Recognition of an AraC effector-binding domain by a minibinder

The surface covered by the binder ran along a helix rich in alanine and glycine, crossed a group of aromatic side chains, and reached a loop bearing isoleucine and phenylalanine. It belonged to an AraC effector-binding domain-containing protein from Chitinophagaceae.

Target sequence: MNIKTYPPLTVLSSIHQTTIAELQKFGPVMAELYAEAGRKSFINGPLHWIYYGMDGNPDTVFTLEIAIPVRKAFLSSRFRVKELDFFKAITFPHEGPWEQLPGSHAQIMERLAENHIPVTNECREVFLNINFAEPEKNMTEIQIGVSPGKTQNRPNARKRLLPVYI

Starting binder, 64 residues: PPIMEKLKLTPEQMKEIVKKAKEELPVWKDQSDQDLEIALYFFLGGSDPDFEEALKKFLEFLSE

Co-folded model of the target and the binder:
Amino acid sequence: MNIKTYPPLTVLSSIHQTTIAELQKFGPVMAELYAEAGRKSFINGPLHWIYYGMDGNPDTVFTLEIAIPVRKAFLSSRFRVKELDFFKAITFPHEGPWEQLPGSHAQIMERLAENHIPVTNECREVFLNINFAEPEKNMTEIQIGVSPGKTQNRPNARKRLLPVYI
Amino acid sequence: PPIMEKLKLTPEQMKEIVKKAKEELPVWKDQSDQDLEIALYFFLGGSDPDFEEALKKFLEFLSE
Repeated sequence: MNIKTYPPLTVLSSIHQTTIAELQKFGPVMAELYAEAGRKSFINGPLHWIYYGMDGNPDTVFTLEIAIPVRKAFLSSRFRVKELDFFKAITFPHEGPWEQLPGSHAQIMERLAENHIPVTNECREVFLNINFAEPEKNMTEIQIGVSPGKTQNRPNARKRLLPVYI
Repeated sequence: PPIMEKLKLTPEQMKEIVKKAKEELPVWKDQSDQDLEIALYFFLGGSDPDFEEALKKFLEFLSE
């Protein structure tokens, strides 16, 4: 298991309250995010899907943040430009189609629970490479938050059940 | 994770739409082809248009 600390990152962001069953509805949001950042040639890194409080239960309402890194701040009437904080995480590479990600999350969560690893409620999927022609070559990094590093202003249900995706 | 439904358009057709969009709208010429391809896949959102309809609608979308 590999622990990394990711530096602060300026992103164009959209935040939603949702359930697992509703994750399919966010295609239009992603198109608009890409178009808005892209008109100014500001896109500066891979797509992020960030989950706060997802536990794998279909009844759980959790926070989804869809974020695209940008090279500098700009005004947006539709979305928010913000800085993501430092993020200390255990990282897991995933090569393959996106429909395999829930199974990988489940395996990761089992492994972390068996090793008694205390996790935060924040999990990120970072889509390092997207290949629509050959989805088996997609590269996604799964980042499971651990101890909040420099910021301890958000008490959460740490050391409870690990987040489970689906 | 995002999921994309099957489309009638092939990946090669999607790349061609991006190429034509950059030719028609020079403001987009410096954007990476992959980023525009991502935008296109999600813009289509399961609507599944043919090549000409997709190109027309995508050009309108990018021109907003």

All structures and binding effects described here were computed, and experiments might show otherwise. Each step mutated the current lead, the best binder up to that point.

The first step changed E to A at position 37, F to V at position 61 and L to H at position 62, and gave a large loss in predicted affinity. In the binder's third helix, F61 had rested on target A31, E32 and A35, whereas valine only grazed target R39. A37 nearly lost touch with target F132, and H62 settled on target A35. The whole binder shifted, and no single mutation could be blamed.

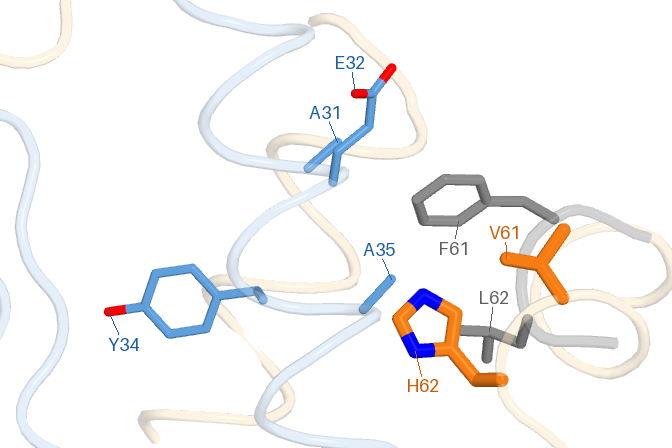
F to V at position 61 and L to H at position 62 near target A31, E32 and A35, with old side chains gray, new ones orange and target residues blue. The close-ups each come from a single predicted structure, whose polar contacts are dashed; a bond that most other predictions lack is treated as absent in the text.

With F to D at position 61 alone, affinity was expected to fall sharply. The variant could not be placed reliably on the target. Small alanines leave room for a ring to lie against a helix, and a short, charged aspartate probably could not replace that nonpolar cover.

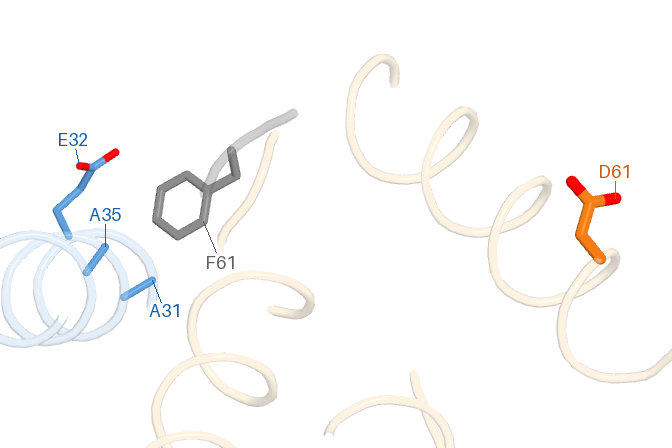
F to D at position 61, laid onto the earlier pose beside target A31, E32 and A35.

For F to K at position 42, the prediction was much worse. This ring in the binder's second helix had nestled among target G27, M30, A31 and W98, and with lysine no dependable binding geometry emerged. Burying a charge in that hydrophobic patch was presumably costly.

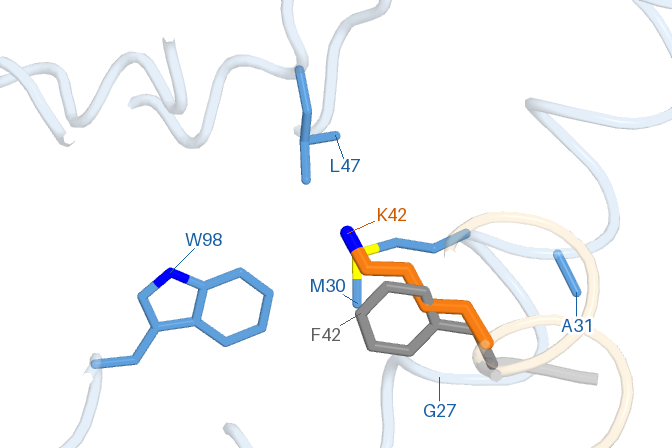
F to K at position 42, laid onto the earlier pose among target G27, M30, A31 and W98.

The variant with I to T at position 3 showed a gain in predicted affinity and became the current lead. In the binder's N-terminal loop, isoleucine had leaned on target Q24, while threonine only brushed target Q24 and W98. Binder P1 now reached target E125, binder Q31 met target I43, and the backbone of binder L62 hydrogen-bonded to target R39. The benefit may therefore have been indirect.

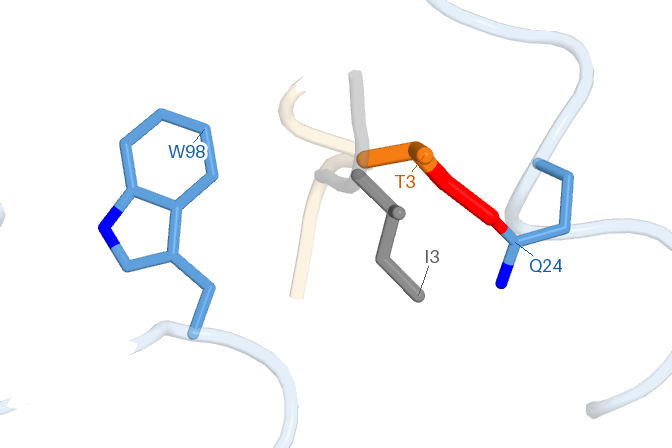
I to T at position 3, near target Q24 and W98.

With W to K at position 28, affinity was predicted to drop steeply. The tryptophan, in the loop before the second helix, had covered target A35, G38 and R39. Lysine instead hydrogen-bonded to the backbone of the latter two, apparently a poor exchange for a broad ring, since water can also satisfy exposed backbone.

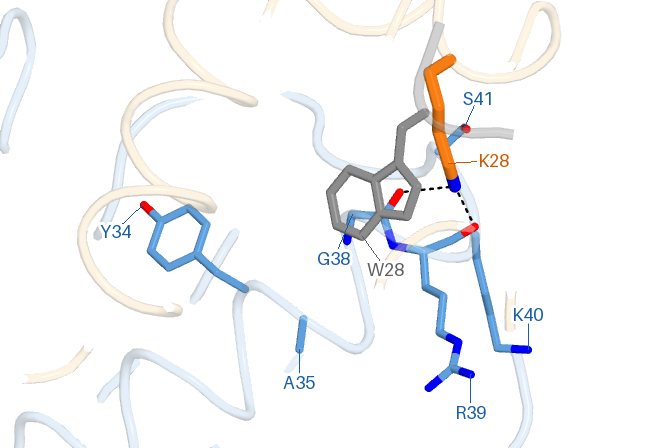
W to K at position 28, near target A35, G38 and R39.

For E to F at position 37, the computed verdict was little difference, and glutamate stayed. Both side chains lay against target F132 from the second helix, so the added ring found no new partner.

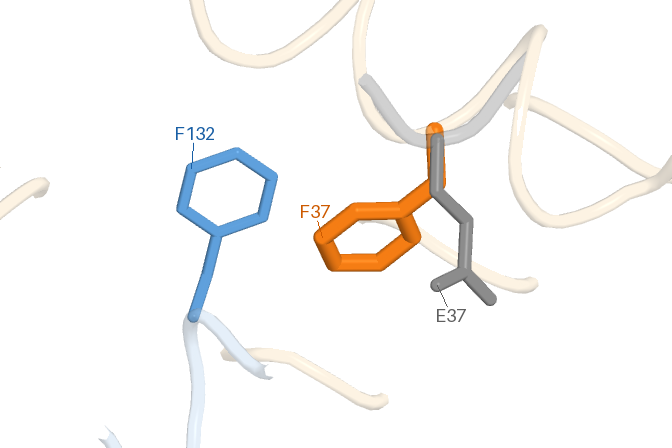
E to F at position 37, beside target F132.

The variant with Y to P at position 41 showed a large loss in predicted affinity. Tyrosine had touched target F132, but the proline variant had no trustworthy placement. Proline lacks the backbone hydrogen needed within a helix, and it probably distorted the second helix right beside binder F42.

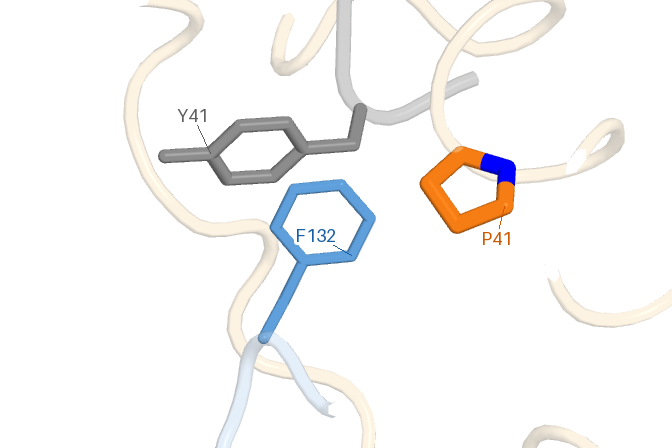
Y to P at position 41, with target F132.

With F to D at position 43, affinity was expected to decrease greatly. Both residues merely skimmed target A31, so direct contacts did not explain the result. The phenylalanine may have supported the binder's own fold.

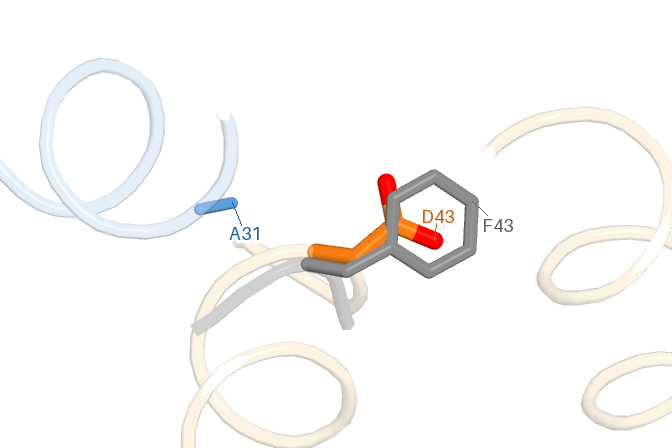
F to D at position 43, near target A31.

For W to F at position 28, the prediction was better, and the variant became the current lead. The smaller ring gave up target A35 but still covered G38 and R39, preserving the flat contact that lysine had lacked. Far away, binder P1 moved onto target W49, W98 and F127, leaving the source of the gain uncertain.

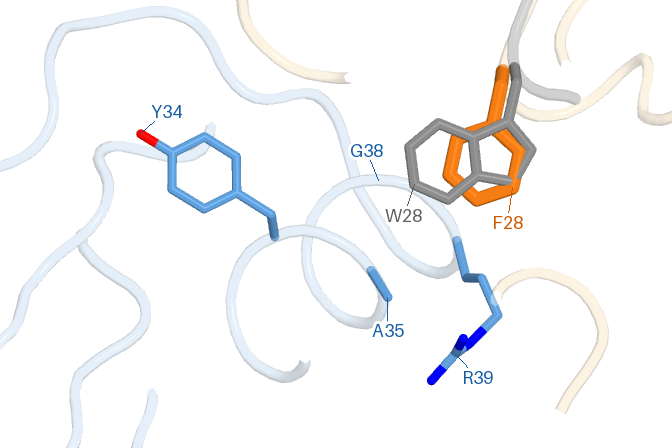
W to F at position 28, near target A35, G38 and R39.

The next step combined E to Y at position 5, F to W at position 28 and P to M at position 49. Predicted affinity rose, and all three were carried forward. Y5 lightly touched target Q24 and G27, where glutamate had made no lasting contact, and the restored W28 regained target A35. Loop position 49 had no stable partner before or after. Since tryptophan had just fared worse than phenylalanine, the gain plausibly involved the other mutations, but neither was tested alone.

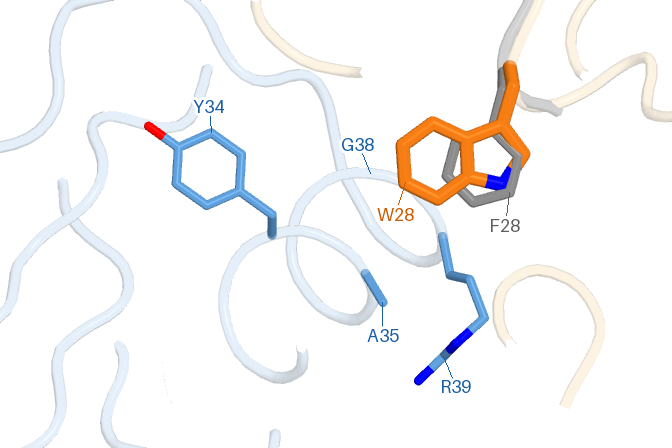
F to W at position 28, near target A35, G38 and R39.

With P to M at position 1, Y to F at position 41 and E to R at position 64, affinity was expected to stay about level, and the current lead was kept. The M1 backbone hydrogen-bonded to target Y51 and E125, and F41 stayed on target F132. R64 removed a negative charge near target E32 and made a backbone hydrogen bond to target R39. These attractive-looking changes together brought no net benefit.

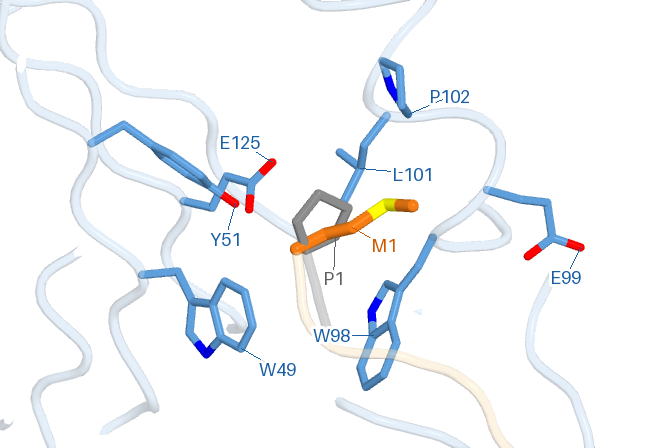
P to M at position 1, among target Y51, W98, L101 and E125.

For I to A at position 38, the prediction was no real difference, and isoleucine remained. From the second helix, alanine still reached target Y34 and F132, though not I130. Binder F42 gained contact with target Y34, perhaps compensating for the lost bulk.

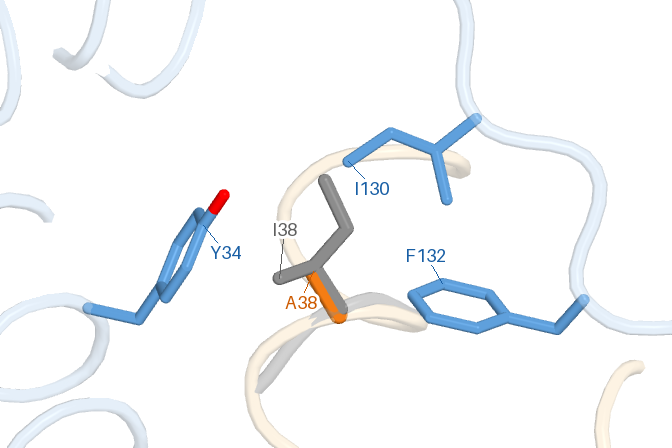
I to A at position 38, among target Y34, I130 and F132.

The variant with P to K at position 1 left predicted affinity about unchanged and was set aside. Proline had rested on target W98, L101 and E125. Lysine lay along target W98, E99, L101 and P102 and made the same backbone hydrogen bonds as methionine, suggesting that side-chain identity mattered little here.

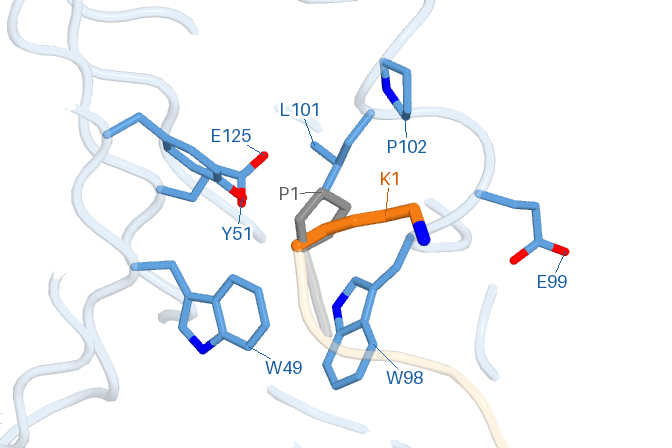
P to K at position 1, among target Y51, W98, E99 and E125.

With Y to A at position 41, affinity was predicted to hold roughly steady, and tyrosine was retained. Alanine still met target F132, and binder M4 and L7 joined it there as E37 and I38 withdrew. The ring was thus dispensable, supporting the inference that proline had harmed the backbone.

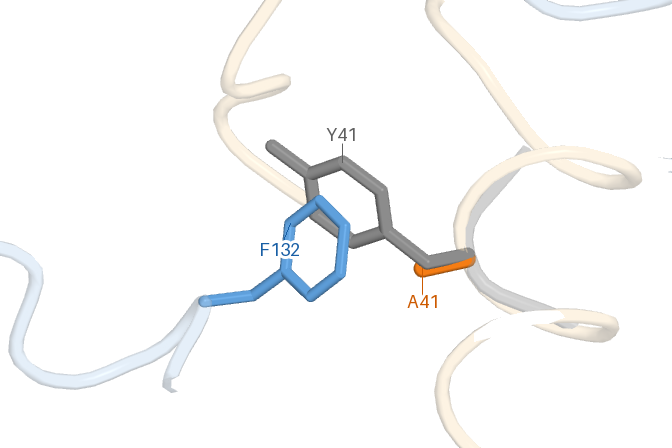
Y to A at position 41, beside target F132.

For P to M at position 1 alone, the computed result was about the same, so proline stayed. The backbone hydrogen bonds to target Y51 and E125 reappeared, but at a chain end they may only have replaced bonds to water.

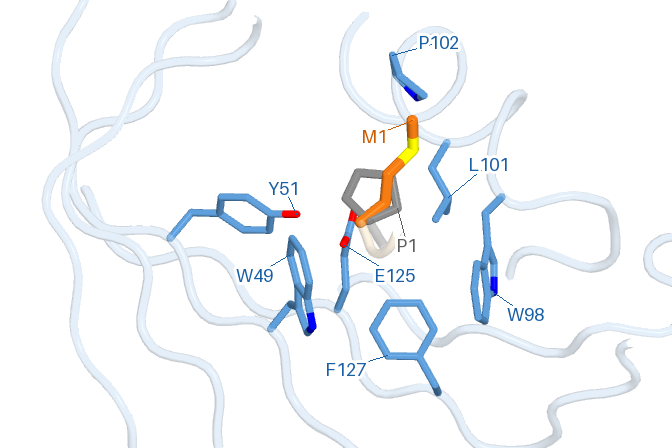
P to M at position 1, among target Y51, W98, E125 and F127.

The variant with T to I at position 3 showed no appreciable change in predicted affinity, and threonine was kept. Both residues now leaned on target Q24. Threonine's earlier advantage seemed to depend on the surrounding sequence.

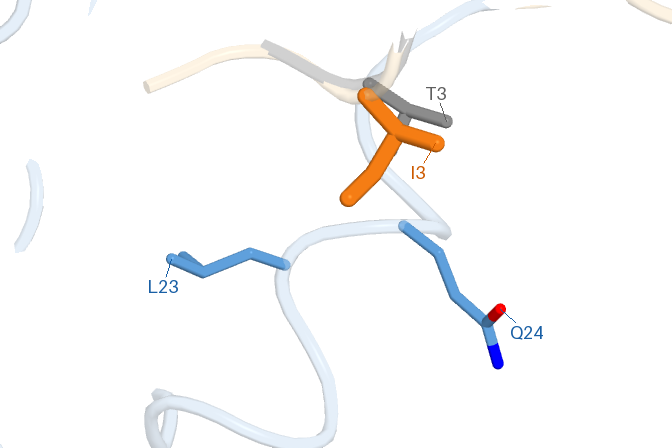
T to I at position 3, near target L23 and Q24.

With W to T at position 28, F to H at position 61 and E to F at position 64, affinity was expected to decrease. T28 held on to target R39 but uncovered A35 and G38. H61 stayed on target A31 and A35, adding a hydrogen bond to the A31 backbone but losing E32, while F64 left the vicinity of target E32 for R39. Reduced nonpolar cover of the target helix was a likely cause, although the mutations were not separated.

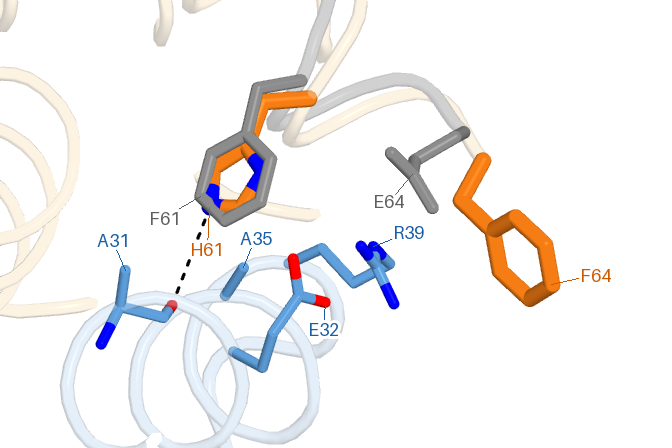
F to H at position 61 and E to F at position 64, near target A31, E32, A35 and R39.

The best design came from the tenth step and differed from the start by I to T at position 3, E to Y at position 5 and P to M at position 49. It was predicted to bind far better than the starting binder, with a confidently modelled interface.

Final binder: PPTMYKLKLTPEQMKEIVKKAKEELPVWKDQSDQDLEIALYFFLGGSDMDFEEALKKFLEFLSE

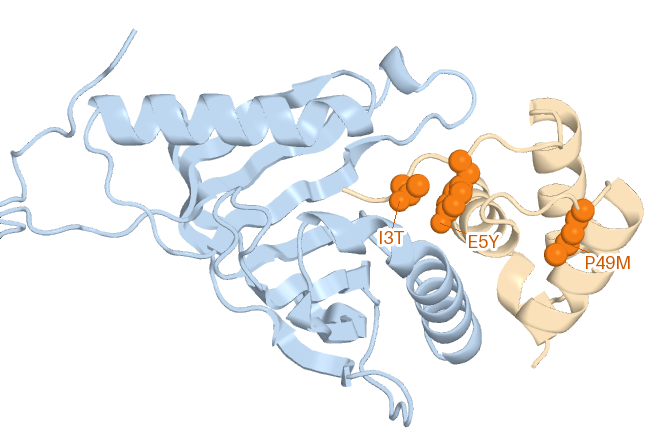
The final complex, with the target pale blue, the binder pale orange and side chains that differ from the start as orange spheres.

Overall, the predictions favored aromatic rings laid over the small residues of the target helix: phenylalanine at binder position 42 against target G27, M30, A31 and nearby W98, phenylalanine at 61 against target A31 and A35, and phenylalanine or tryptophan at 28 against target G38 and R39. They disfavored the charged residues tried at those positions, aspartate at 43, and proline within the second helix. Binder positions 37, 38 and 41, around target F132, tolerated changes in size, and position 1 accepted quite different side chains. The retained improvements lay in peripheral loop positions, for reasons the contacts left unclear, and added hydrogen bonds were no substitute for keeping the aromatic anchors in place.